The binder covers a surface of an AlpA family transcriptional regulator from Pseudomonadota that consists of an exposed strand edge, a neighbouring nonpolar patch and a rim of polar and charged side chains.

Target sequence: MLSQSNLSAELERALIDRHGPMLPSRVLWKVLGYSSAAAWRQSIRRQTVPVPIFKLEGRSGYFALSRDVAQWMAQQRMTATEAADQKGGMS

Starting binder sequence: MRPLSPAQRRGLDAMRRELPAYRIRTRRMRNGFLQAHIRWRPRGRRLSPAAWERLIRVLIEHADEALSA

A model of the two together, with the target as the first chain:
């Protein structure tokens, strides 16, 4: 079973291999699990995006580092695993 | 108004030092992370490939520290 840091490193490597070290907006909102581009824009407006983001002049949309997204993904996976274990363990 | 953390200040200082031709503005998000808007300052000149590569390298090296809560 991978630790959170090991899982984060594996996810970062996978994101970098597929998309490079920075994720553009079109990839980013899908990886973060938003249901639509509109939901993504709403989250930006409400300042609720779960990773640091930055806007680069001359480029469309927002960016995030693959490292930060991988860390967030790993955290979400570990949290969901812990919740499921607690729930399942009582049946 | 909450001040920048020492890590955020170090990261932003490093980014600004490495990217003098850019204007970097930040805004705090609800979760404490910073959102950055990075703008090329020289008017009327396109960003060269070398300048783009430097921007990307500096972001990879420093933006996590600069923008994380």
């Amino acid at each position: 079973m991978l630790s959170q840091s090991n899982l984060s490193a594996e996810l970062e490597r996978a994101l970098i291999d597929r998309h490079g070290p920075m994720l553009p907006s079109r990839v980013l909102w899908k990886v973060l699990g938003y249901s639509s581009a509109a939901a993504w824009r709403q989250s930006i407006r409400r300042q609720t995006v779960p990773v640091p983001i930055f806007k680069l002049e001359g480029r469309s949309g927002y960016f995030a580092l693959s490292r930060d997204v991988a860390q967030w993904m790993a955290q979400q996976r570990m949290t969901a695993t812990e919740a499921a274990d607690q729930k399942g363990g009582m049946s | 108004m909450r001040p920048l953390s020492p890590a955020q200040r170090r990261g932003l200082d490093a980014m600004r030092r490495e990217l003098p031709a850019y204007r970097i503005r930040t805004r705090r998000m609800r979760n404490g992370f910073l959102q950055a808007h990075i703008r090329w300052r020289p008017r009327g000149r396109r960003l060269s490939p070398a300048a783009w590569e430097r921007l990307i390298r500096v972001l990879i090296e420093h933006a996590d520290e600069a923008l994380s809560a």

The second strand of this 69-residue minibinder pairs with the backbone of target Ile53, Lys55 and Glu57, while its second helix lies across target Pro21, Met22, Phe54 and Leu56. All structures and changes in binding described here come from computation, not measurement. Each round edits the binder and compares the result with the reference, the best design up to that point.

Round 1 puts tyrosine in place of Ile38, a strand residue that pairs with the backbone of target Lys55 and Glu57 and rests against target Leu56. The predicted change in binding is a decrease, and isoleucine stays. The variant cannot be placed reliably on the target, so crowding by the larger ring is only a possibility.

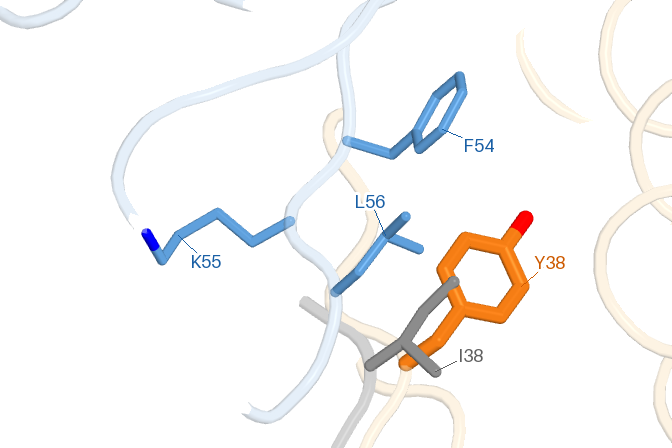
Tyrosine (orange) in place of binder Ile38 (gray), with target Phe54, Lys55 and Leu56 in blue. In every panel, a dashed line is a polar contact in that particular model; only those that persist from model to model count as bonds in the text.

Round 2 tests phenylalanine in place of Leu34, a strand residue that only grazes target Pro52 and Ile53. The edit is predicted to render the binder far less potent and is dropped. No dependable arrangement emerges, and the marginal original contacts do not explain so large an effect.

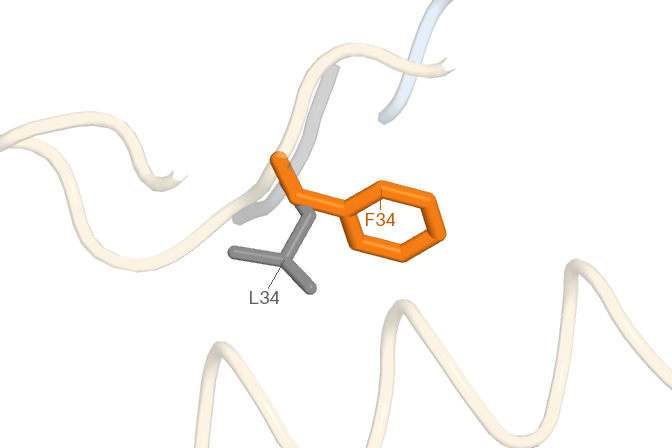
Phenylalanine in place of binder Leu34, with no target residue near enough to draw.

Round 3 places tyrosine in place of Leu59, which reaches from the second helix to target Met22, Phe54 and Leu56. The computed verdict is much worsened binding, so leucine remains. The bound geometry is uncertain, but this nonpolar patch plausibly accommodates neither the added bulk nor a buried hydroxyl.

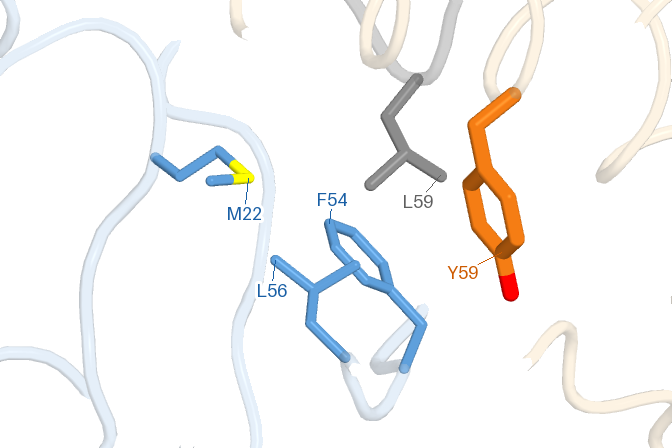
Tyrosine in place of binder Leu59, with target Met22, Phe54 and Leu56.

Round 4 introduces phenylalanine in place of Arg27, a first-strand residue that brushes target Gln47. The variant is expected to be less able to bind and is set aside. With no trustworthy model of its complex, the cause is unresolved.

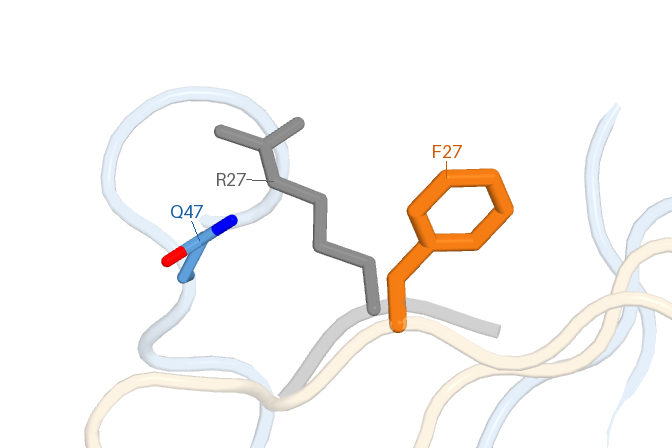
Phenylalanine in place of binder Arg27, with target Gln47.

Round 5 has glutamate in place of Leu47, a loop residue without lasting target contact. Relative to the reference, the variant is predicted to bind far better, and it becomes the new reference. Glu47 forms a salt bridge with target Arg59, although binder Arg30 loses its backbone pairing with target Gln47. The likely benefit is that an unengaged nonpolar side chain gives way to a complementary charge.

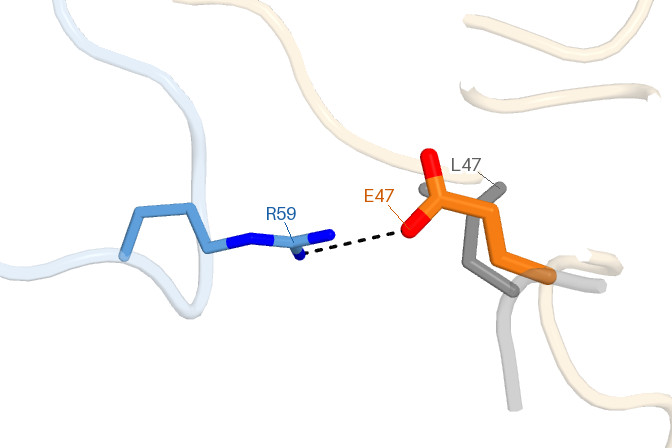
Glutamate in place of binder Leu47, with target Arg59.

Round 6 tries isoleucine in place of Phe33, a strand residue lying against target Pro50, Val51 and Pro52. The modelled complex suggests essentially unchanged binding, and phenylalanine is retained. Isoleucine touches the same residues, so the ring seems dispensable. Elsewhere, binder Arg30 regains its backbone pairing, and binder Met29 and Ile60 reach target Val49 and Arg67, respectively.

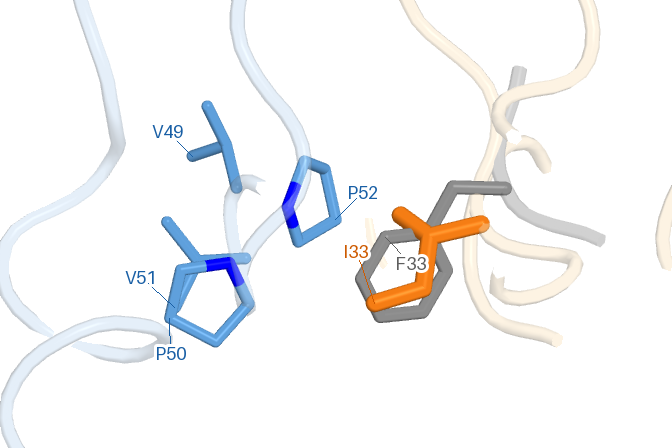
Isoleucine in place of binder Phe33, with target Val49, Pro50, Val51 and Pro52.

Round 7 puts aspartate in place of Glu47, the loop partner of target Arg59. The predicted change in binding is a large decrease, so glutamate stays. The salt bridge survives, but target Met22 now meets binder Trp52 and loses binder Leu59. The shorter side chain may reach the arginine only by shifting the adjoining helix.

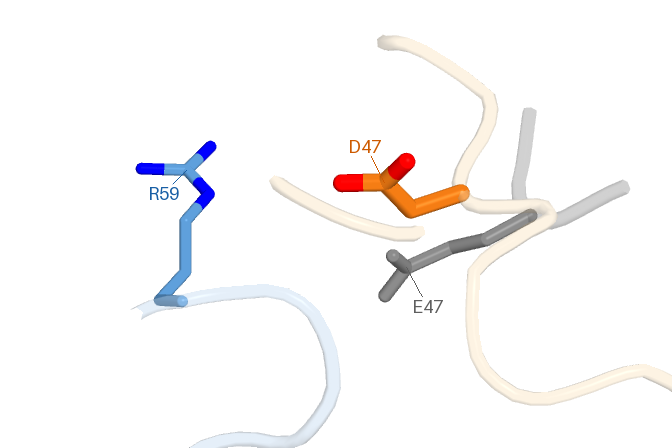
Aspartate in place of binder Glu47, with target Arg59.

Round 8 tests threonine in place of Phe33, which covers target Pro50 through Pro52. By prediction, the binder is about as potent as before, and the reference stands. Threonine makes no persistent contact, and binder Asn31 loses its hydrogen bond to target Val49. New packing of binder Trp52 against target Met22 and Phe63 may compensate, or position 33 may simply contribute little.

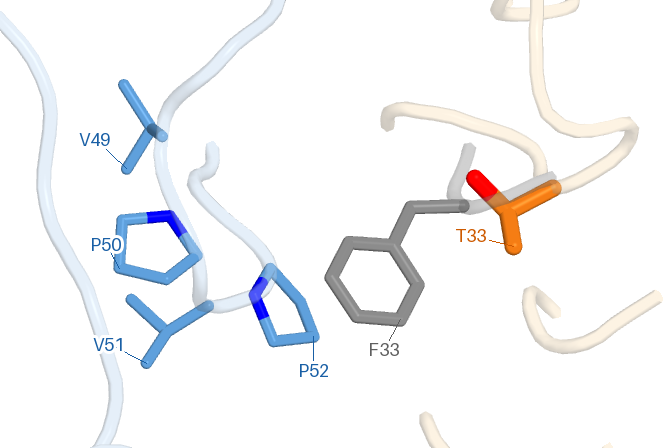
Threonine in place of binder Phe33, with target Val49, Pro50, Val51 and Pro52.

Round 9 introduces asparagine in place of Asp64, a helix residue touching the similarly charged target Asp68. The computed verdict is worsened binding, and aspartate is kept. Asn64 hydrogen-bonds to target Asp68, but binder Leu59 parts from target Met22. That lost packing may outweigh any relief of repulsion.

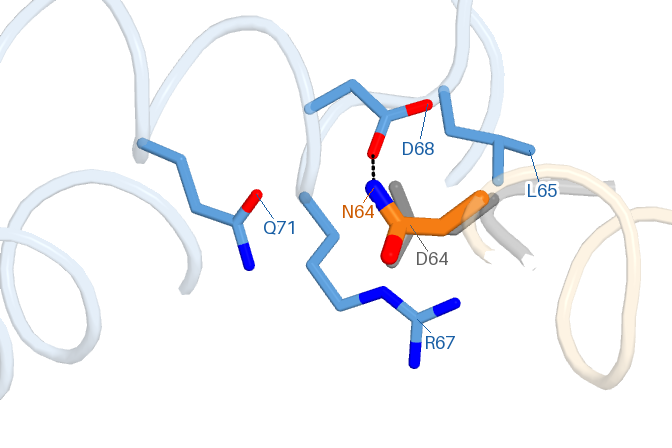
Asparagine in place of binder Asp64, with target Leu65, Arg67, Asp68 and Gln71.

Round 10 has alanine in place of Gln35, a strand residue contacting target Ile53 and Tyr62. The variant is expected to be about as able to bind and is not carried forward. Alanine keeps only target Ile53, which binder Met29 now also touches. The glutamine amide appears to matter little.

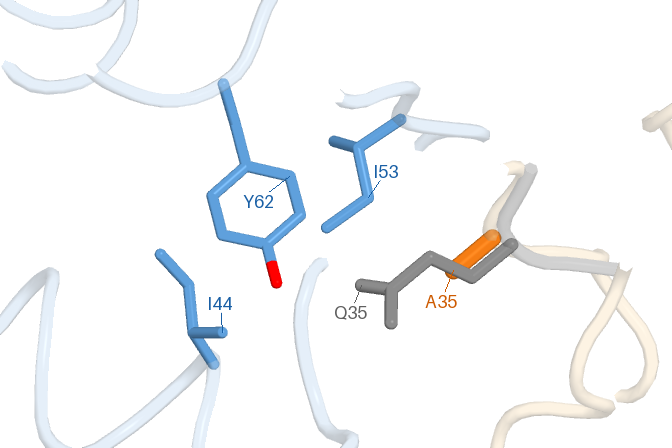
Alanine in place of binder Gln35, with target Ile44, Ile53 and Tyr62.

Round 11 combines two strand edits: leucine in place of Ala36, whose backbone pairs with target Lys55, and glutamate in place of Arg39, which lies against target Glu57. Relative to the reference, predicted binding is far worse, and neither is kept. Both contacts persist, but binder Gln35 leaves target Ile53 and Tyr62. Bulk at position 36 or like-charge repulsion at position 39 could be responsible; this round cannot separate them.

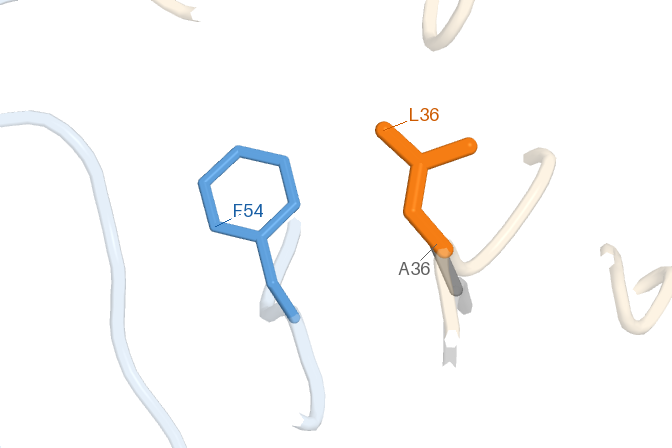
Leucine in place of binder Ala36, with target Phe54.

Round 12 pairs lysine in place of Gln35, which touches target Ile53 and Tyr62, with serine in place of Glu47, the partner of target Arg59. The modelled complex suggests much looser binding, and both edits are dropped. Lysine preserves the packing, whereas serine has no stable contact. The missing salt bridge is the likelier cause, although neither edit is tested alone.

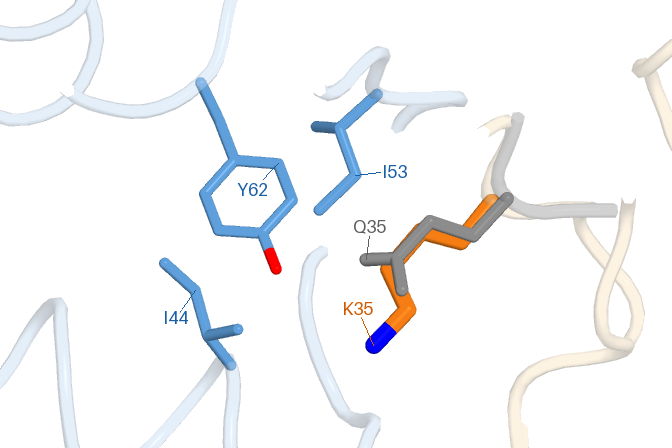
Lysine in place of binder Gln35, with target Ile44, Ile53 and Tyr62.

Round 13 tries valine in place of Ile56, a helix residue resting on target Met22. The predicted change in binding is an increase, and Val56 joins Glu47 in the reference. Valine touches the same methionine. The smaller side chain may fit more comfortably, but the unchanged contacts do not explain the gain.

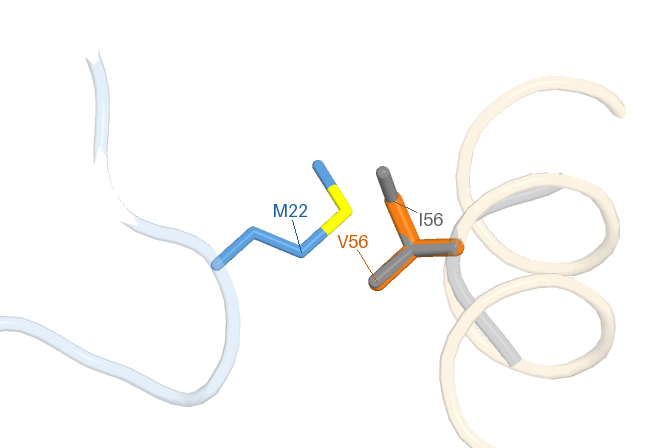
Valine in place of binder Ile56, with target Met22.

Round 14 puts tryptophan in place of Phe33, over target Pro50 through Pro52, and tyrosine in place of Leu67, a helix residue against target Pro52 and Phe54. Together they are predicted to render the binder less potent, and neither is adopted. Tryptophan keeps the old contacts, but tyrosine loses target Phe54, and binder Leu59 loses target Met22. Two larger rings may crowd the same proline, though their separate effects are unknown.

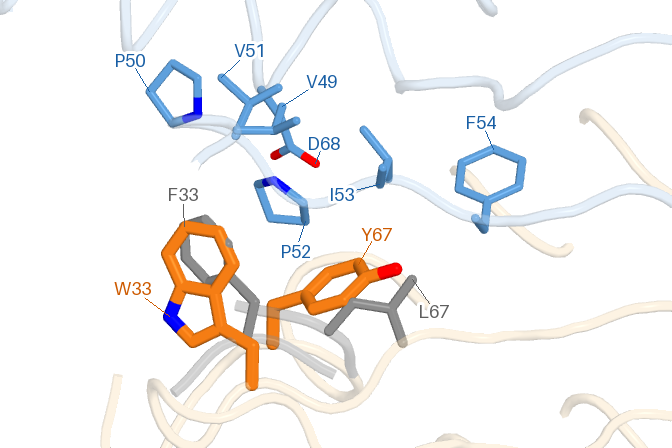
Tryptophan in place of binder Phe33 and tyrosine in place of binder Leu67, with target Val49 through Phe54 and Asp68.

Round 15 tests valine in place of Ala36, the backbone partner of target Lys55. The computed verdict is greatly worsened binding, so alanine remains. No reliable bound structure results; a branched side chain may keep the two strands from closing together.

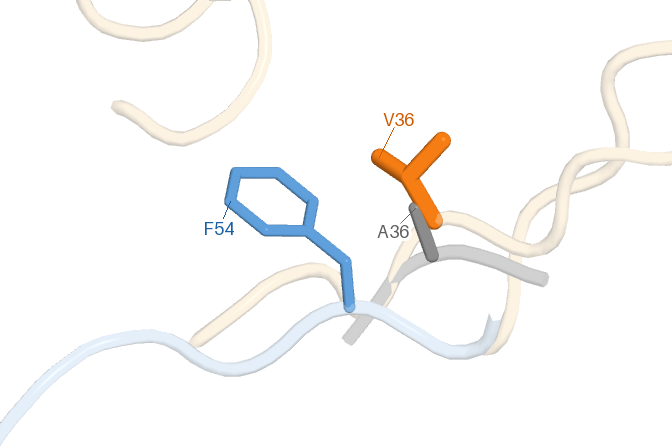
Valine in place of binder Ala36, with target Phe54.

Round 16 has leucine in place of Ala36, opposite target Lys55, now as a single edit. The variant is expected to be far less able to bind and is discarded. Leucine keeps the backbone pairing and reaches target Phe54, but binder Asn31 loses target Val49, and binder Phe33 loses target Pro50 and Val51. As with valine, the extra bulk probably disturbs the seating of the strand, which could also account for round 11.

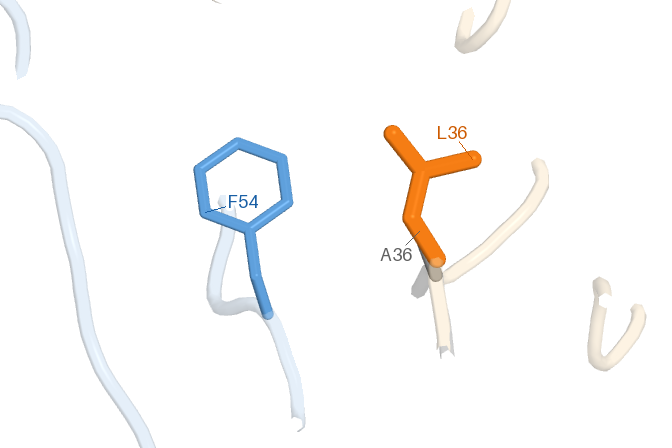
Leucine in place of binder Ala36, with target Phe54.

Round 17 introduces tyrosine in place of Arg39, the strand residue alongside target Glu57. Relative to the reference, predicted binding is about the same, and arginine stays. Tyrosine also leans on that glutamate, while binder Arg30 ceases to pack against target Gln47. A positive charge seems unnecessary at position 39.

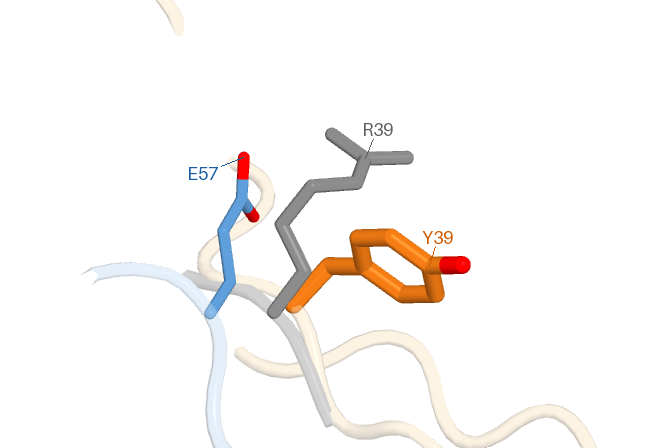
Tyrosine in place of binder Arg39, with target Glu57.

Round 18 combines two helix edits: valine in place of Ile60, which touches target Pro21, and serine in place of Asp64, beside target Asp68. The modelled complex suggests tighter binding, and both enter the reference. Val60 keeps the proline contact and adds a backbone hydrogen bond to target Arg67, while Ser64 hydrogen-bonds to target Asp68. Binder Trp52 gains target Met22, and binder Asn31 loses target Val49. Smaller side chains may seat the helix better, since removing the charge with asparagine did not suffice, but neither edit can be credited alone.

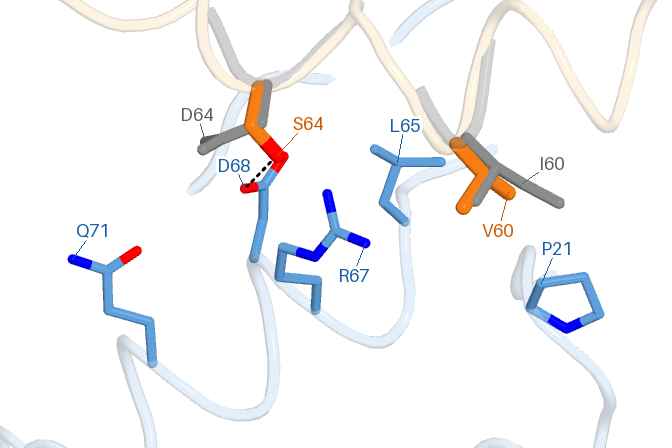
Valine in place of binder Ile60 and serine in place of binder Asp64, with target Pro21, Leu65, Arg67, Asp68 and Gln71.

The best design overall carries Glu47, Val56, Val60 and Ser64. Its interface is modelled with confidence, and it is predicted to bind far better than the starting design.

Final binder sequence: MRPLSPAQRRGLDAMRRELPAYRIRTRRMRNGFLQAHIRWRPRGRRESPAAWERLVRVLVEHASEALSA

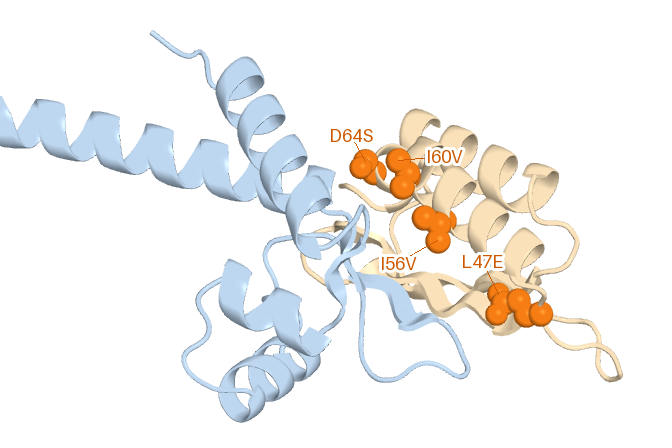
The whole final complex, with the target in pale blue, the binder in pale orange and side chains that differ from the start as orange spheres.

The predictions favor a binder that pairs a strand with the backbone of target Lys55 and Glu57, keeping a small alanine at binder position 36 and aliphatic residues at 34 and 38. They favor glutamate at loop position 47, opposite target Arg59, where length appears to matter as well as charge. On the binder helix, Trp52, Val56, Leu59 and Leu67 cover the nonpolar patch around target Met22, Phe54 and Leu56, and Val60 with a small polar Ser64 is favored as a pair near target Pro21 and Asp68. Binder positions 33, 35 and 39 tolerate the single substitutions tried. The predictions disfavor bulk at position 36, aromatic rings at 27, 34, 38 and 59, larger rings at 33 and 67 together, aspartate at 47 and asparagine at 64.